The target is UPF0102 protein ENI06_12515 from Spirochaetales, and the binder is a 76-residue minibinder. Every structure here is computed, and every outcome is a predicted change in binding rather than a measured one.

Target sequence: MNRKGREGEAAAVKYLERNGYKVVERNFHCRRGEVDIIVRKNEELVFVEVKNWDALTIDSIEHSLNSLKKQRIIGTANYFIHCHPELKESRIRFDLIFIHGELSEIDHIENAFNGVN
Starting binder: MDPVDRIYELLDDMIRRYGNERDASLVPALERSYRYVDGFISRVLAEAPPEDRTKYRQIKRFALRLRRLLAARLRQ

A model of the two together, with the target as the first chain:
């Protein structure tokens, strides 16, 4: 992750903490993929993808919306929960956060991938 | 189709049509597209169960900011 991506992720963490989430993990990687931020609040375990607003192009927005439907992030979440049995009963949620380049505006889309059947 | 998937399709169409253009004369067309998408999101929100309303309000705000971004790019 480059410098701008690290700044965006830090802003997302600050936003999430301000909104009552507790950070569980950052930059989690496994064979199935990666996820930028993992947080929890109440009974929910939330897997968050962070995107830079300033880098928005046709490809980046489309890939962001489509990438949450790709099995990659779901597989990563399943692996993370497998490694943390105390979280096995959590309700799983996948969120998108878009950080504006000035870091002053945040778009947070909760449960951005509808479709747990 | 899940309503959120349809909304994402509409937003993707907006991005595809206007995302790489530098033609300010397209701003009225972008605005018409945005109004259609915003109206659709509003109808979905009005019928949404309480647990989904936050998501649709968030998408509504995202769509507004996307429109602003695309309009600014058209005017460059």
């Amino acid at each position: 992750m480059n410098r701008k991506g690290r700044e965006g992720e830090a802003a997302a963490v600050k936003y999430l903490e301000r909104n009552g989430y507790k950070v569980v993990e950052r930059n989690f990687h496994c064979r199935r993929g990666e996820v930028d931020i993992i947080v929890r609040k109440n009974e929910e375990l939330v897997f968050v993808e962070v995107k830079n607003w300033d880098a928005l192009t046709i490809d980046s927005i489309e890939h962001s919306l489509n990438s949450l439907k790709k099995q990659r992030i779901i597989g990563t979440a399943n692996y993370f929960i497998h490694c943390h049995p105390e979280l096995k009963e959590s309700r799983i949620r996948f969120d998108l956060i878009f950080i504006h380049g000035e870091l002053s505006e945040i778009d947070h889309i909760e449960n951005a991938f509808n479709g747990v059947n | 189709m899940d309503p959120v998937d349809r909304i994402y399709e509409l937003l993707d169409d907006m991005i595809r049509r206007y995302g790489n253009e530098r033609d300010a004369s397209l701003v009225p067309a972008l605005e018409r597209s945005y109004r259609y998408v915003d109206g659709f999101i509003s109808r979905v929100l009005a019928e949404a169960p309480p647990e989904d309303r936050t998501k649709y309000r968030q998408i509504k705000r995202f769509a507004l900011r996307l429109r602003r971004l695309l309009a600014a790019r058209l005017r460059q």

The starting design lays helices 1 and 3 across the target. Helix 3 does much of the work: the binder's Phe62, Leu66 and Leu69 pack on the target's Trp53, while Arg65 forms salt bridges with the target's Glu105 and Asp107. On helix 1, the binder's Tyr8 and Asp12 pack on the target's Leu65, and Ile15 packs on its Ile61. Near the target's Asn114 sit the binder's Asp2, Val4 and Lys55. Each variant below changes the parent sequence, meaning the best design so far.

### D5E + I59D + L66Y

Does this variant give the target a stronger partner than the parent sequence? In the parent, Asp5 on helix 1 has no steady contact. On helix 3, Ile59 packs on the target's Ile109 and Leu66 on its Trp53.

No, a much weaker one is predicted, and the parent stays. The model cannot settle on how this variant docks, so no new contacts can be read. I59D puts a charge where a greasy side chain met the target's isoleucine, a likely problem, though the three changes can't be separated.

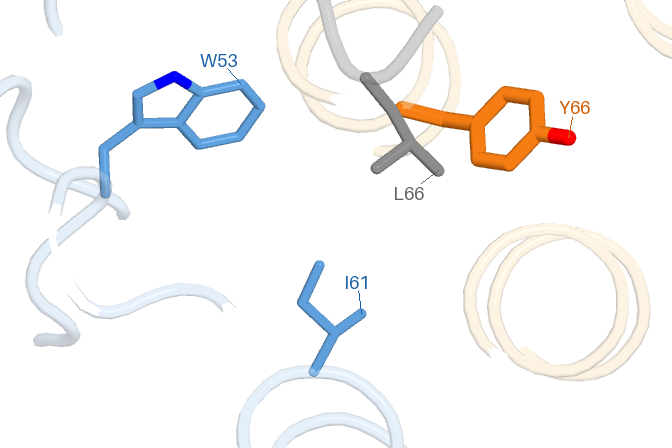
L66Y laid onto the earlier pose, near the target's Trp53 and Ile61, with the old side chain gray, the new one orange and the target's residues blue. Dashes in these pictures mark polar contacts in a single prediction; the discussion ignores those that don't recur across predictions.

### D5W + N20L + F62M

Quick check: gain, loss or wash? Asp5 starts without a steady contact, Asn20 in a loop packs on the target's Ile58, and Phe62 on helix 3 packs on its Trp53, Phe98, Asp107 and Ile109.

A predicted loss, so the parent is kept. Trp5 gains a broad patch including the target's Leu65, Lys70 and Phe113, and Leu20 reaches its Thr57, Ile58 and Ile61. But the whole pose shifts: Met62 loses Ile109, and the binder's Gln58 loses its hydrogen bonds to Glu110. New greasy contacts perhaps don't repay that disruption.

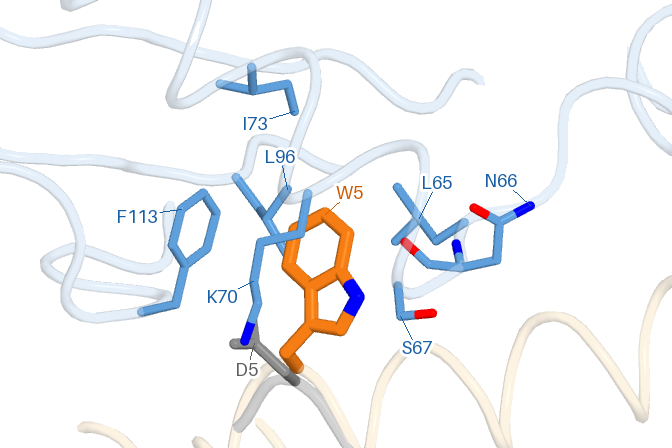
D5W, with the old binder laid onto the new pose, among the target's Leu65, Asn66, Lys70 and Phe113.

### V4H + D52S + R73M

Would these changes strengthen the binder's grip? Val4 on helix 1 packs on the target's Asn114. On helix 3, Asp52 only grazes the target's Asn111, while Arg73 hydrogen-bonds to the backbone of its Leu56.

No, the grip is predicted to weaken badly, and the parent carries on. The modelled complex is too uncertain to show what replaces those contacts. Methionine cannot supply arginine's charged hydrogen-bonding group, which may contribute, but the blame can't be divided among the three.

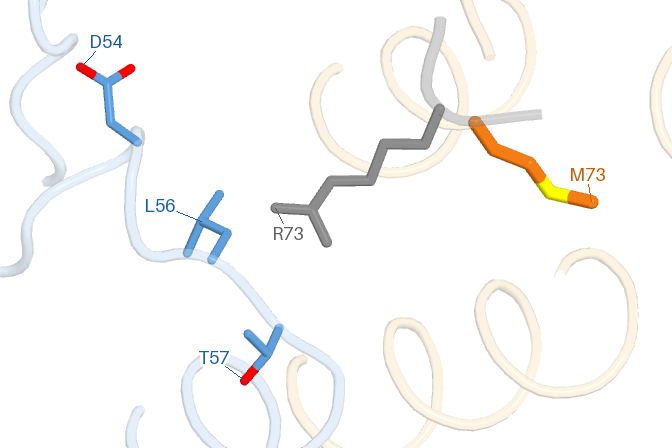
R73M laid onto the earlier pose, near the target's Asp54, Leu56 and Thr57.

### D5Q + F62M + L66I

Does this variant hurt binding? Asp5 still has no steady contact. Phe62 packs on the target's Trp53, Phe98, Asp107 and Ile109, and Leu66 shares that Trp53.

Yes, predicted binding suffers heavily, and the parent is unchanged. No docked arrangement can be trusted here. Two neighbours on the tryptophan change at once, and losing phenylalanine's aromatic ring may matter, but nothing isolates it.

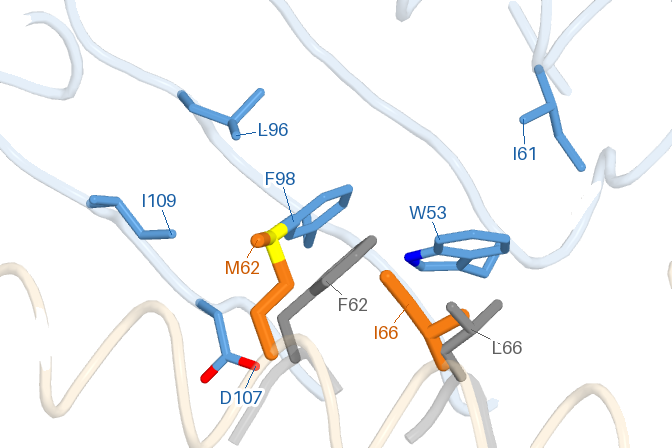
F62M and L66I beside the target's Trp53, Phe98, Asp107 and Ile109.

### D12K + K55R + L69W

Could this trio boost the binder's avidity for the target? Asp12 on helix 1 packs on the target's Leu65. On helix 3, Lys55 hydrogen-bonds to its Asn114 and Leu69 packs on its Trp53.

Yes, it is predicted to boost binding, and this variant becomes the parent. Lys12 now also packs on the target's Glu62, Arg55 keeps Asn114 and adds a hydrogen bond to the backbone of Asn111, and Trp69 spreads over Trp53, Ile58 and Ile61. Opposite charge at Glu62 and a larger aromatic surface are plausible reasons; which change matters most is unknown.

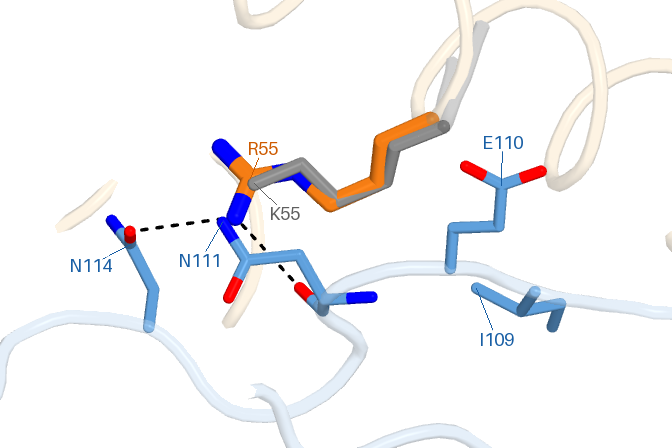
K55R near the target's Glu110, Asn111 and Asn114.

### L66H

Is this single change a stronger partner for the target? Leu66, on helix 3, packs on the target's Trp53.

No, a far weaker one is predicted, so the parent holds. His66 still packs on Trp53, and the binder's Ile15 joins it there, but the binder's Trp69 loses the target's Ile58 and Ile61. A more polar ring probably suits this greasy spot less well than leucine.

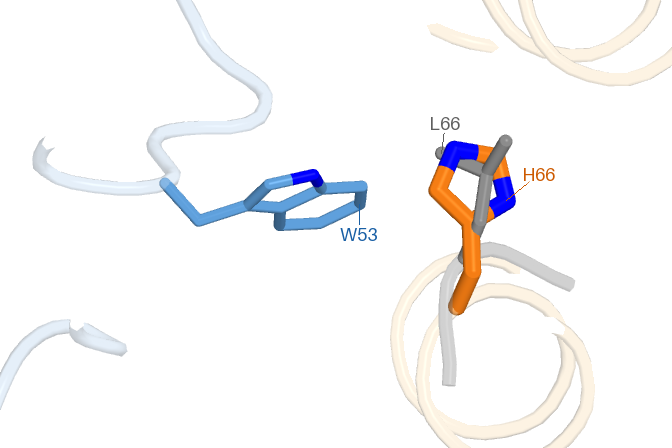
L66H against the target's Trp53.

### E21K

Gain, loss or wash? Glu21 sits in a loop and has no steady contact with the target.

A predicted gain, and Lys21 is carried forward. It touches nothing on the target either. Elsewhere, the binder's Tyr8 now packs on the target's Ala112 and Phe113, and Leu11 on its Leu65. How a distant charge swap would bring this about is not explained by the contacts.

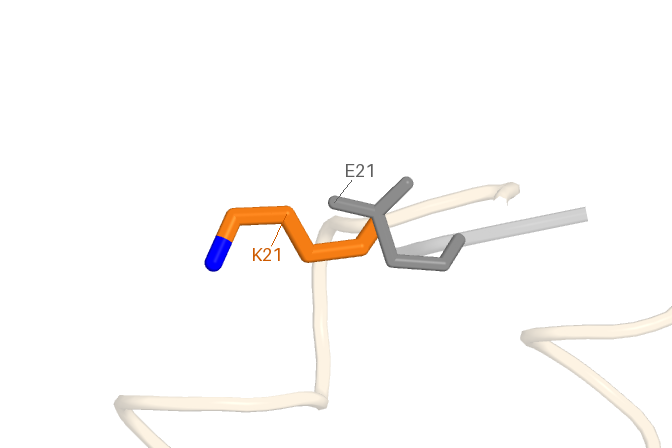
E21K, with no target residue close enough to be drawn.

### Y8P + L11R + R65F

Would this variant strengthen the grip? Tyr8 packs on the target's Leu65, Ala112 and Phe113 and hydrogen-bonds to the backbone of Ala112. Leu11 packs on Leu65. Arg65 on helix 3 forms salt bridges with the target's Glu105 and Asp107 and a hydrogen bond to its His100.

No, a large weakening is predicted, and the parent stays. The docking is left unresolved. Phenylalanine cannot replace arginine's positive charge beside two acids, a likely cost, though three contacting residues change together.

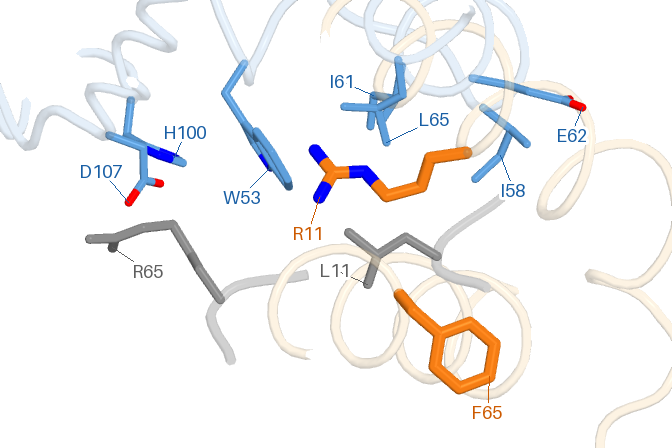
R65F and L11R laid onto the earlier pose, near the target's Leu65, His100 and Asp107.

### R55A

Does this change hurt binding? Arg55, on helix 3, hydrogen-bonds to the target's Asn114 and to the backbone of its Asn111, where it also packs.

Yes, severely, by prediction, so Arg55 remains. The model no longer places the binder with any confidence. Alanine is small and has no side-chain hydrogen-bonding group, so it can't hold either asparagine in the same way. With only one change made, the loss belongs to this position.

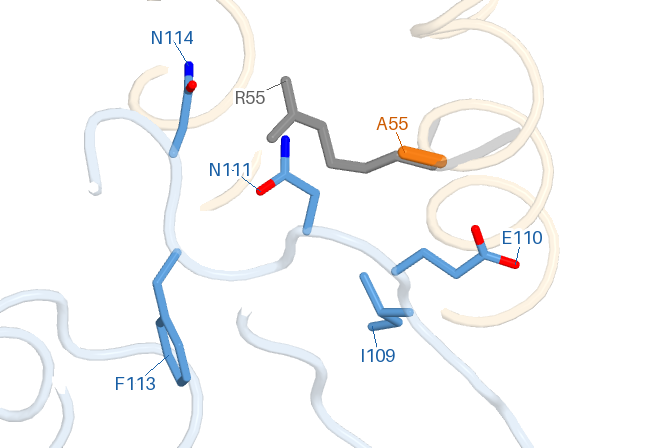
R55A near the target's Glu110, Asn111, Phe113 and Asn114.

### D2M + L66I + L70F

Could these changes boost the binder's avidity? Asp2, in the loop before helix 1, hydrogen-bonds to the target's Asn114. Leu66 packs on its Trp53, and Leu70 just brushes its Ile58.

No, weaker binding is predicted, and the parent is retained. Met2 is left with slight contact at Asn114, Ile66 still packs on Trp53, and Phe70 only grazes that tryptophan. The binder's Asp5 also loses a salt bridge with the target's Lys70. Swapping a polar side chain for a greasy one at Asn114 may contribute, but the changes are entangled.

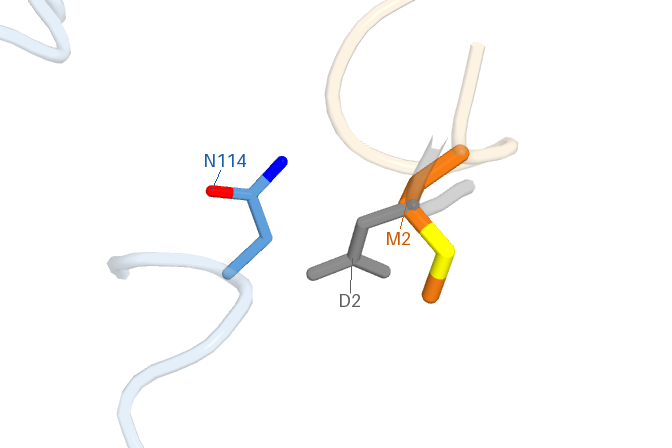
D2M beside the target's Asn114.

### R61Y

Is this a stronger partner for the target? Arg61, on helix 3, lightly touches the target's Asp107.

No, a weaker one is predicted, and Arg61 stays. Tyr61 touches Asp107 just as lightly, while the Asp5–Lys70 salt bridge and the binder's Leu11 packing on the target's Leu65 disappear. Losing a positive charge near an acid is one possible reason.

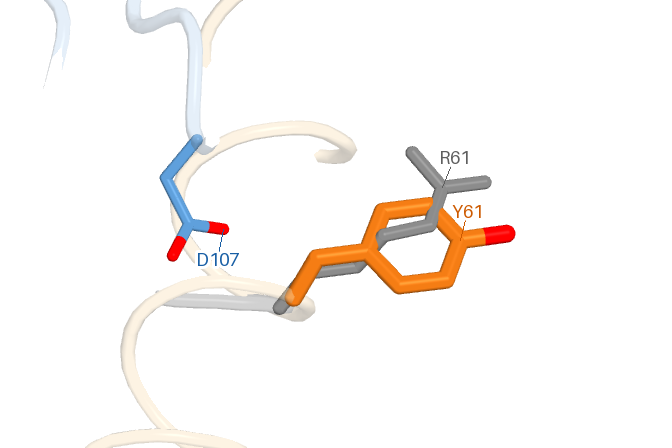
R61Y near the target's Asp107.

### T54D + R61I + R65V

Gain, loss or wash? All three sit on helix 3. Thr54 skims the target's Glu110, Arg61 skims its Asp107, and Arg65 holds its Glu105, Asp107 and His100.

A large predicted loss; the parent is untouched. No dependable docked pose emerges. The variant removes two positive charges and adds a negative one on a side facing the target's acids, so charge repulsion is a reasonable suspicion, with no single change to blame.

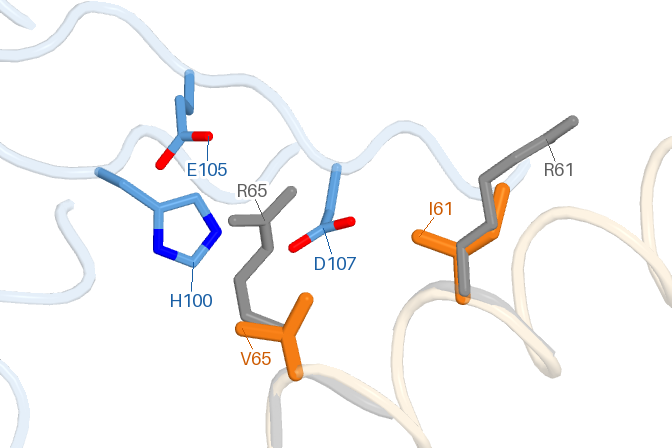
R65V and R61I laid onto the earlier pose, near the target's His100, Glu105 and Asp107.

### Y8L

Would leucine here strengthen the grip? Tyr8, on helix 1, packs on the target's Leu65, Ala112 and Phe113 and hydrogen-bonds to the backbone of Ala112.

No, the grip is predicted to weaken greatly, so Tyr8 stays. Leu8 only grazes Leu65 and Ala112, and the hydrogen bond is gone. Leucine is greasy but lacks tyrosine's ring and hydroxyl, which probably accounts for much of the loss.

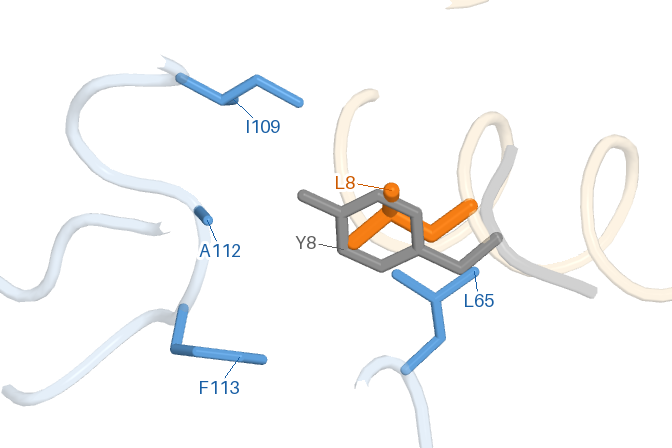
Y8L near the target's Leu65, Ala112 and Phe113.

### L64P

Does this change hurt binding? Leu64 is on helix 3 but has no steady contact with the target.

No, it helps, with a large predicted improvement, and Pro64 enters the parent. It makes no contact itself. Elsewhere, the binder's Arg68 gains a salt bridge with the target's Glu105, Asp5 a hydrogen bond to its Ser67, and Arg55 packing on its Ala112; Phe62 loses Leu65. Proline usually disfavors the middle of a helix, so this result deserves caution, and the contacts don't show how it arises.

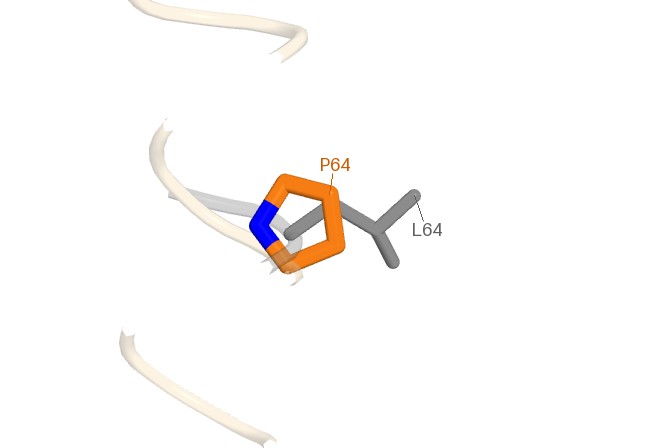
L64P, with no target residue close enough to be drawn.

### L66M

Could methionine boost the binder's avidity? Leu66 still packs on the target's Trp53.

No, the prediction is for weaker binding, and leucine is kept. Met66 also packs on Trp53, but the binder's Ile15 loses the target's Ile61 and Trp69 loses its Leu56. Since methionine is greasy too, greasiness alone seems not to be enough; leucine's shape may matter.

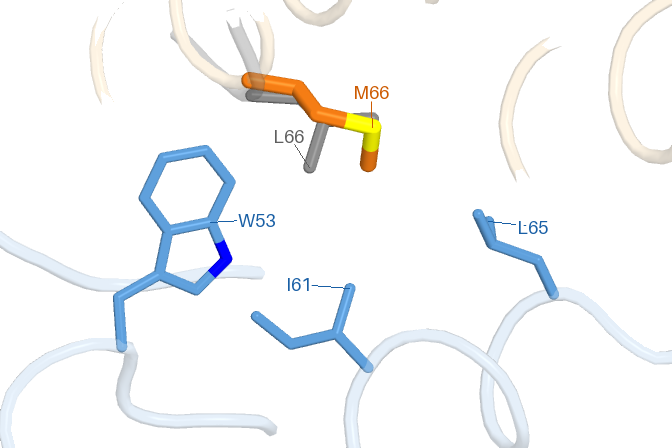
L66M near the target's Trp53, Ile61 and Leu65.

### R16H

Is this a stronger partner for the target? Arg16, on helix 1, packs on the target's Glu62 and forms a salt bridge with it.

No, an equivalent one is predicted, and the parent stays as it was. His16 barely reaches Glu62, while the binder's Trp69 gains a hydrogen bond to the backbone of Trp53. The Arg16 salt bridge may add little here, or the new bond may offset its loss.

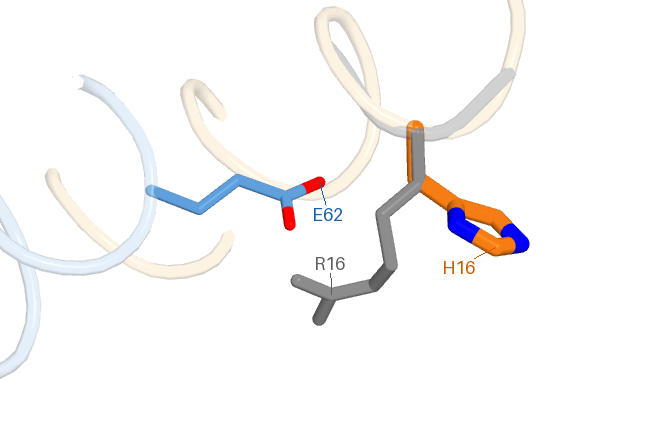
R16H beside the target's Glu62.

### Y8L, on the Pro64 parent

Gain, loss or wash, now that the background includes Pro64? Tyr8 has the same contacts as before: Leu65, Ala112 and Phe113 on the target, plus the hydrogen bond to the backbone of Ala112.

A large predicted loss again, and Tyr8 remains. Leu8 keeps only a light touch on Leu65, and the binder's Asp5 loses its hydrogen bond to the target's Ser67. The missing ring and hydroxyl remain the likeliest reason, now in two backgrounds.

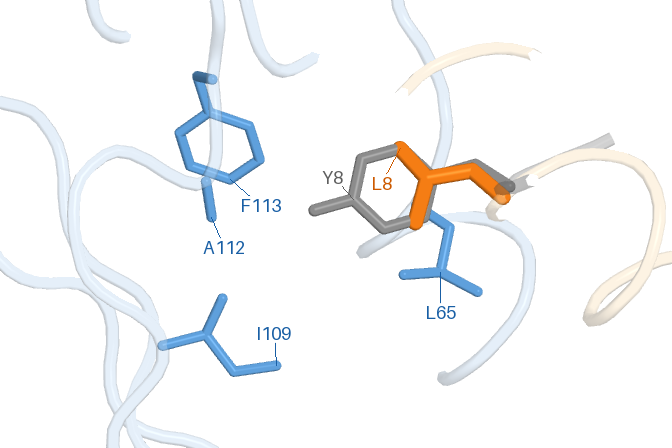
Y8L near the target's Leu65, Ile109, Ala112 and Phe113.

### What this target wants

The best design overall is the L64P variant, which also carries D12K + K55R + L69W and E21K. It is predicted to bind far better than the starting design.

Final binder: MDPVDRIYELLKDMIRRYGNKRDASLVPALERSYRYVDGFISRVLAEAPPEDRTRYRQIKRFAPRLRRWLAARLRQ

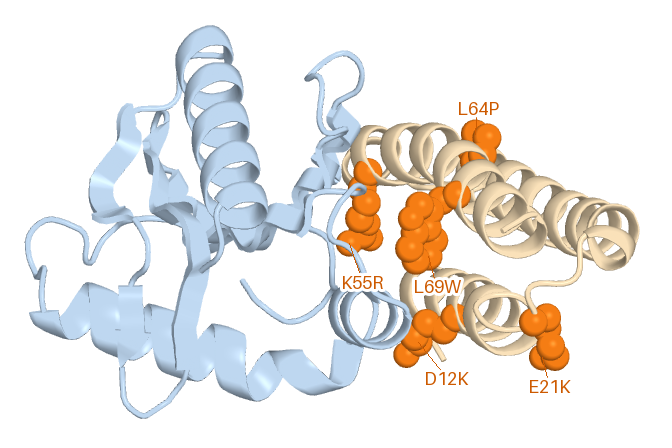
The whole final complex, with the target pale blue, the binder pale orange and the side chains that differ from the start as orange spheres.

The predictions favor an aromatic residue with a hydroxyl at binder position 8, against the target's Leu65, Ala112 and Phe113; leucine fails there twice on its own. They favor leucine at 66, against Trp53: histidine and methionine each lose alone, and tyrosine and isoleucine appear only in losing combinations. Arginine at 55 suits the target's Asn111 and Asn114, and alanine there is costly.

Other lessons are looser because changes came together. Tryptophan at 69 and lysine at 12 arrive in a winning trio. Replacing Phe62 or Arg65 always accompanies a loss, which fits a greasy ring near Trp53 and Phe98 and a positive charge near Glu105 and Asp107. Arg61 also looks worth keeping, while position 16 tolerates histidine.

Avoid trading away these anchors for new greasy contacts at the edge. Lys21 and Pro64 help in the predictions without touching the target, so positions away from the interface merit testing too, with less certainty about why they work.